The site on this MADF domain-containing protein from Pancrustacea posed a mixed chemical problem. Helices bearing tyrosines and charged side chains lay beside a short strand and an aromatic tail, so a binder had to accommodate charge, backbone hydrogen bonding and nonpolar surface together.

Target sequence: MVSWTKEFLLEFIELFKAQEPLWFIKSKDYYNKQKRNQCYDLLLEKLKSIDPNASRDTITKKINNLRSSFRKEFKKVMASKVSGAAADQIYKPKLWYYEDLLFLKDQEEALDSTSSINDNNDMTVSTRHFFI

Starting nanobody (VHH): QVQLVESGGGSVQPGGSLRLSCVVSGYTISDYNNGWFRQVPGKGLEWVSGIKEEDNKPYYADSVKGRFTISQDNAKNTVYLQMNSLKPEDTAMYYCAAEIPIGGGDLWIVYWGKGTQVTVSS

All structures and effects described here were model predictions, and none was tested experimentally. Numbering ran sequentially along each chain rather than by an antibody scheme, and residues belong to the binder unless marked as the target's. Each design was built on and compared with the incumbent, the best design up to that point.

## Design 1

D31V/G103I changed a CDR1 aspartate lying against target K33 and a CDR3 glycine whose backbone hydrogen-bonded to target Y30 and R67. This binder was predicted to bind more weakly than the incumbent. No reliable pose emerged, but lost charge complementarity or a crowded loop could have been responsible.

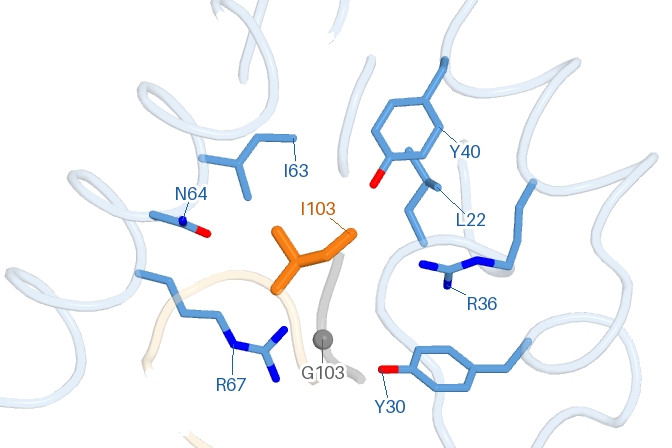
G103I near target Y30 and R67, with the old side chain gray, the new one orange and target residues blue. Only one of the repeated predictions is pictured each time, with dashes for its possible hydrogen bonds; the text counts only contacts that most of the models share.

## Design 2

E53F/G104I replaced a CDR2 salt bridge to target K33 and a glycine whose backbone bonded to target L22 and Y40. The variant's modelled grip was far looser than before, and its placement was uncertain. Phenylalanine could not form the salt bridge, and branched isoleucine may have restricted the CDR3 backbone.

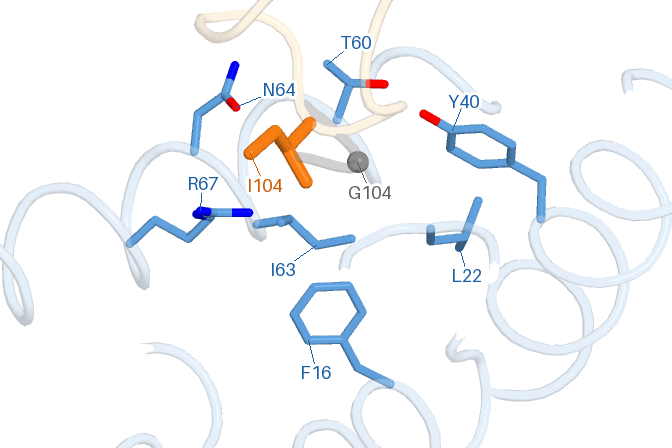
G104I with target L22, Y40 and N64.

## Design 3

D31A/Y32D altered the neighbour of target K33 and a tyrosine that packed against target Y31 and bonded to its backbone. The pair was expected to weaken binding greatly. The complex could not be modelled confidently, though aspartate seemed a poor substitute for an aromatic ring against another ring.

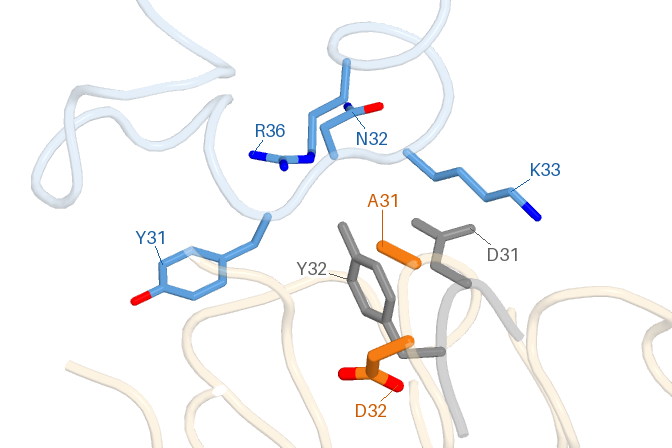
D31A/Y32D beside target Y31 and K33.

## Design 4

A97W/W108Y changed two CDR3 residues: A97 had no consistent target contact, while W108 paired with the backbone of target S126 and rested on target H129. Predicted binding decreased relative to the incumbent. With no dependable pose, added bulk at 97 and a smaller ring at 108 both remained possible causes.

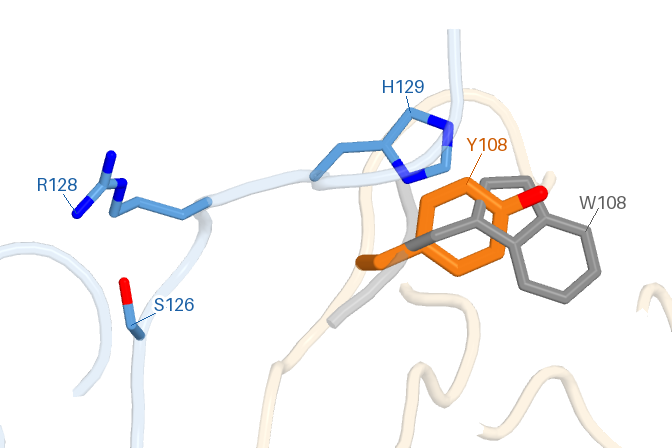
W108Y beside target S126 and H129.

## Design 5

D31S/Y32R changed the CDR1 pair facing target K33 and Y31. In terms of predicted binding, it was a large step backward. The pose was unresolved, but removing an acid and adding a base near a target lysine was plausibly unfavourable, as was losing the ring.

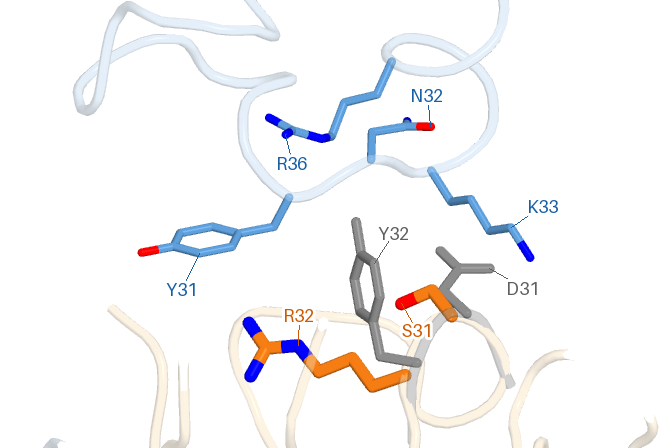
D31S/Y32R laid onto the earlier design's pose, near target Y31 and K33.

## Design 6

D31T/G104N replaced the aspartate against target K33 and the glycine bonded to target L22 and Y40. The result was modelled as a much looser binder, without a trustworthy pose. Polar and nonpolar replacements of G104 had both appeared in poor designs, suggesting a need for glycine, although neither was tried alone.

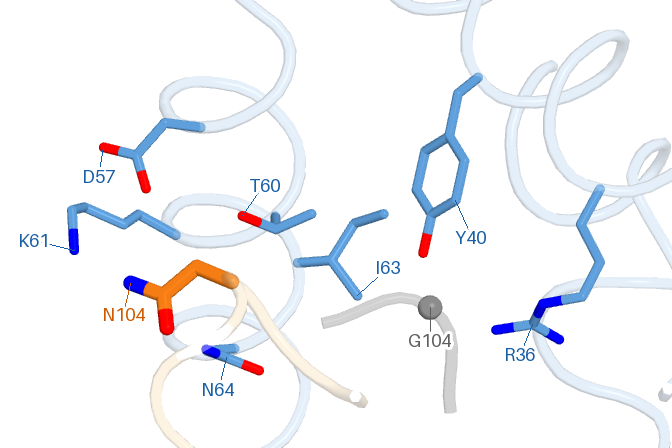
G104N laid onto the earlier design's pose, near target Y40 and N64.

## Design 7

G50A/D106N changed a CDR2 glycine that grazed target F131 and a CDR3 aspartate that packed against target N64 and bonded to it through the backbone. This binder was predicted to bind more weakly than the incumbent, and its position was uncertain. Asparagine roughly preserved shape, so the lost charge or the new methyl at 50 may have mattered.

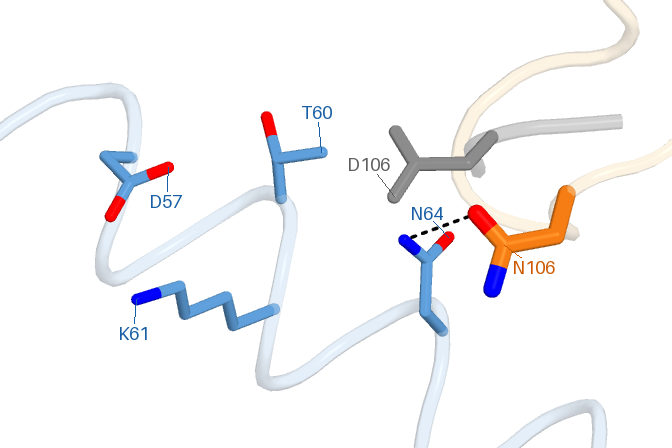
D106N near target K61 and N64.

## Design 8

G35S/D106L altered a CDR1 glycine with no persistent target contact and the aspartate against target N64. The variant's predicted grip was much looser than before. No convincing pose was found. Leucine may have suited these polar surroundings badly, or serine may have disturbed the nanobody's own packing.

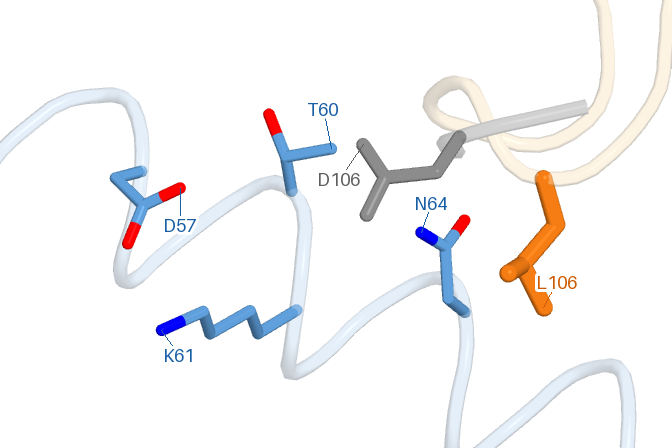
D106L near target T60, K61 and N64.

## Design 9

Y32F/Y111F removed the hydroxyls from two tyrosines, in CDR1 and CDR3, that packed against and hydrogen-bonded to target Y31. Y111 also touched target M123. The pair was expected to improve binding greatly, and it became the incumbent.

Both rings kept their packing without the hydrogen bonds. A97 now touched target F130 and I109 reached target I25, while G103 lost its bonds to target Y30 and R67, and G104 its bond to target L22. Nonpolar packing around target Y31 apparently mattered more than the hydroxyls, which are costly to strip of water, but the two changes could not be credited separately.

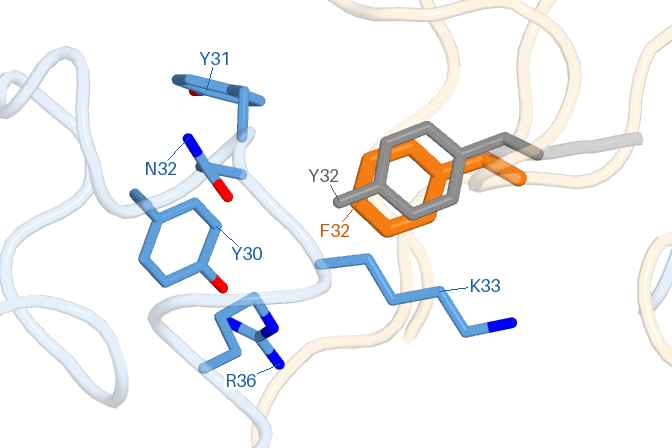
Y32F beside target Y31.

## Design 10

A97E/I102T changed CDR3 residues resting on target F130 and L111, respectively. Binding was expected to increase relative to the incumbent, and both changes were carried forward.

T102 still touched target L111 and gained a backbone bond to target R36, whereas E97 only brushed target F131. E99 lost its hydrogen bond to target H129, and V110 its packing on target F130. These contacts did not clearly explain the gain.

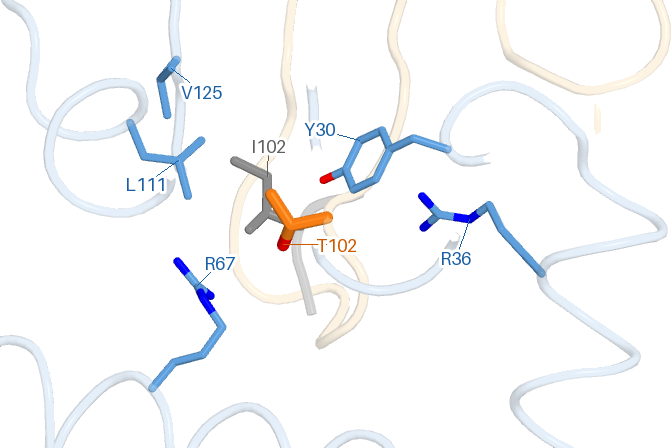
I102T with target R36 and L111.

## Design 11

T102I/L107R restored isoleucine where threonine had met target R36 and L111, and replaced a CDR3 leucine lying on target V125 and T127. In terms of predicted binding, this was an improvement, and it became the incumbent.

I102 packed against target L111 and V125, giving up the bond to target R36. R107 formed a salt bridge with target E108 and lay against target R71, despite the like charges of target R67 and R71. I100 and the P101 backbone also engaged target Y30. The salt bridge and nonpolar packing together may have outweighed the repulsion.

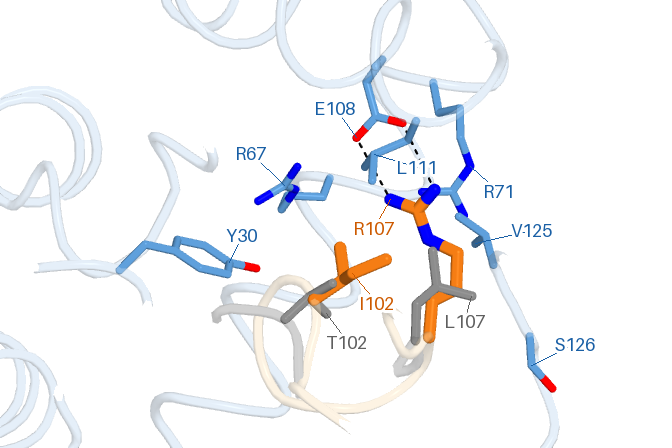
T102I/L107R with target R67, R71, E108, L111 and V125.

## Design 12

P101F/G105E changed a proline whose backbone bonded to target Y30 and a glycine just touching target N64. The result was predicted to be a far looser binder than the incumbent.

E105 formed a salt bridge with target R67 and a hydrogen bond with target Y30, but F101 found no stable contact. I100 left target Y30, and I102 moved from target L111 and V125 to target Y30 and R36. Replacing proline and glycine probably reshaped the loop at a cost the new bonds could not repay.

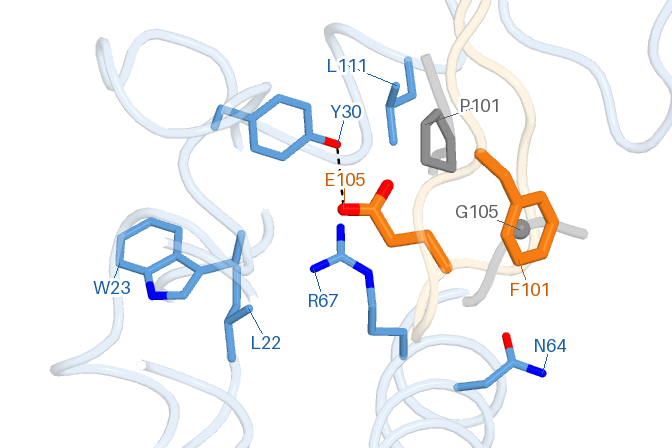
P101F/G105E near target Y30 and R67, with the old binder laid onto the new pose.

## Design 13

D31I/I109R replaced an aspartate that packed on target K33 and bonded to its backbone, and a CDR3 isoleucine set among target I25, Y30, L111 and M123. This binder was predicted to bind far more weakly than the incumbent.

I31 touched target Y31, N32 and K33. R109 hydrogen-bonded to target Y31 but, of its former partners, kept only target M123. Putting a charge into that nonpolar patch was a likely liability, despite new contacts elsewhere, including a salt bridge from E53 to target R56.

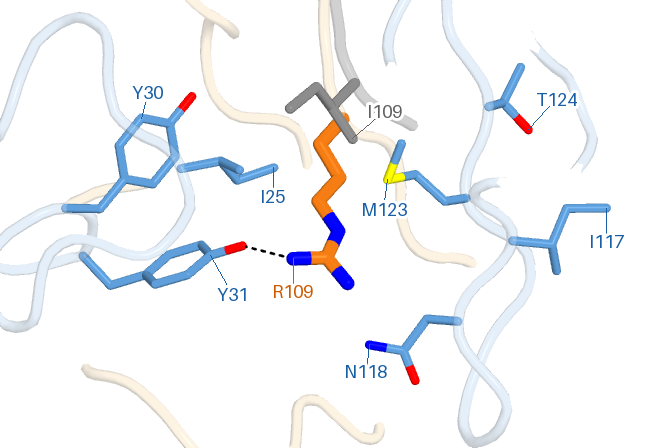
I109R among target I25, Y30, Y31 and M123.

## Design 14

E53L/V110T changed the glutamate salt-bridged to target K33 and a valine paired with the backbone of target T124. The variant's computed grip was looser than before. T110 preserved the pairing, while L53 scarcely reached target K33. The missing salt bridge was the simplest explanation, consistent with the E53F design, though threonine's polarity may have contributed.

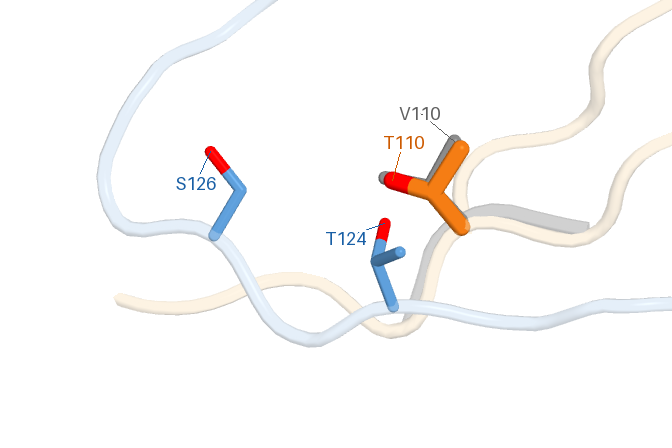
V110T beside target T124 and S126.

## Design 15

I51L/I109L changed a CDR2 residue that grazed target F131 and the isoleucine among target I25, Y30, L111 and M123. The pair was expected to leave binding about as it was, and the incumbent stayed. L51 made no lasting contact, and L109 exchanged target L111 for target Y31 while keeping its other partners. The patch appeared to accept either aliphatic shape.

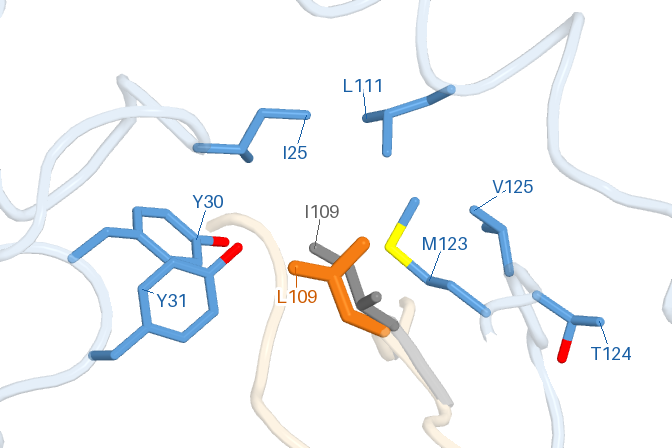
I109L among target I25, Y30, Y31 and M123.

## Design 16

F32G/G35R removed the ring against target Y31 and enlarged a glycine with no regular target contact. Binding was expected to fall sharply relative to the incumbent, and no reliable pose remained. Lost aromatic packing was a plausible cause, as was crowding within the nanobody at 35.

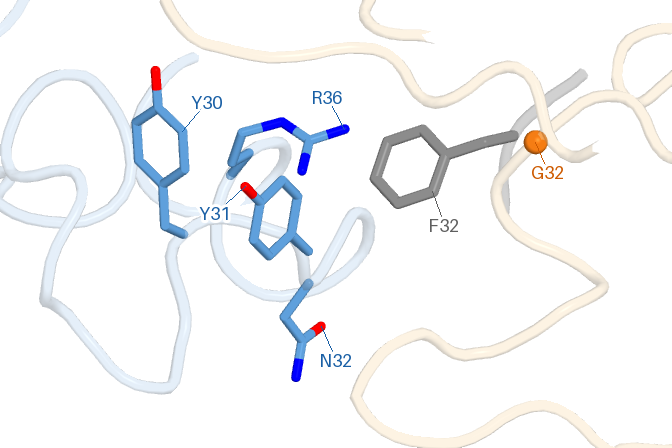
F32G beside target Y31.

## Design 17

G105L/W108S replaced the glycine grazing target N64 and the tryptophan that paired with target S126 and rested on target H129. In terms of predicted binding, it was a large step backward.

S108 kept the backbone pairing but lost target H129. L105 packed against target N64 and R67, and the backbone bonds of P101, G103 and G104 rearranged. Loss of the large ring and distortion of the loop may both have contributed.

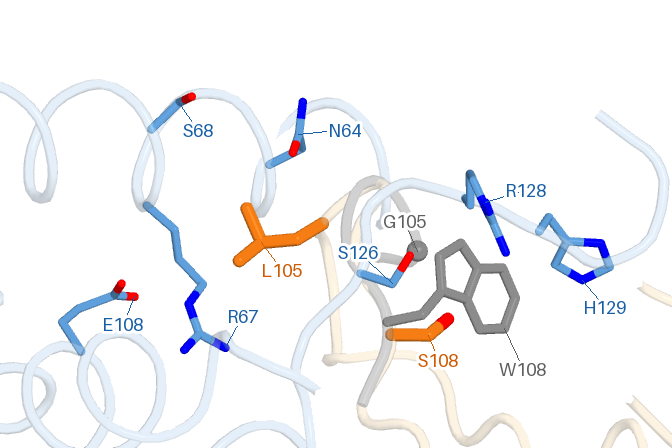
G105L/W108S with target N64, R67, S126 and H129.

## The final design and the target's preferences

Design 11 was the best overall, carrying Y32F/A97E/L107R/Y111F relative to the start. It was predicted to bind far better than the starting nanobody, and its interface was modelled with confidence.

Final sequence: QVQLVESGGGSVQPGGSLRLSCVVSGYTISDFNNGWFRQVPGKGLEWVSGIKEEDNKPYYADSVKGRFTISQDNAKNTVYLQMNSLKPEDTAMYYCEAEIPIGGGDRWIVFWGKGTQVTVSS

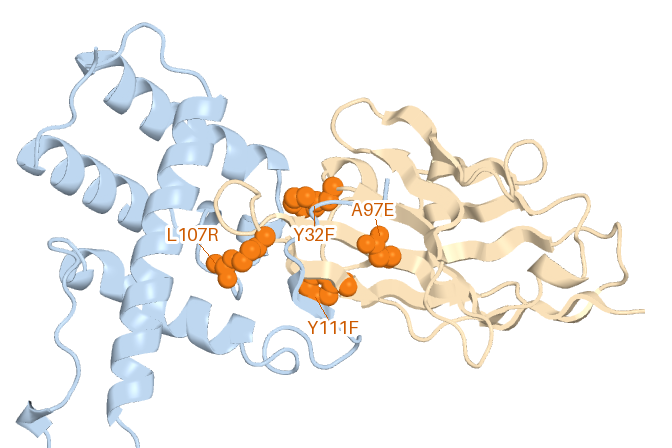
The final complex, with the target pale blue, the binder pale orange and side chains differing from the start as orange spheres.

The predictions favoured a CDR3 that paired along the target's strand, with the backbones of W108, V110 and framework W112 meeting target S126, T124 and D122. Beside it, they favoured phenylalanines at 32 and 111 against target Y31, isoleucine or leucine at 109, and tryptophan at 108 over target H129. I102 covered target L111 and V125, though threonine was also accommodated. W47, K52, Y59 and E99 held the target's tail from H129 to I132, but were never varied.

Among charges, the predictions favoured D31 and E53 at target K33, D106 beside target N64, and R107 within reach of target E108. E97 was retained without a clear role. They disfavoured designs that lost the ring at 32, shrank 108, put a charge at 109, or replaced G35, P101 or the glycines at 103–105. Because changes came in pairs, these preferences remained inferences, but new polar contacts generally did not compensate for disturbed nonpolar packing or loop shape.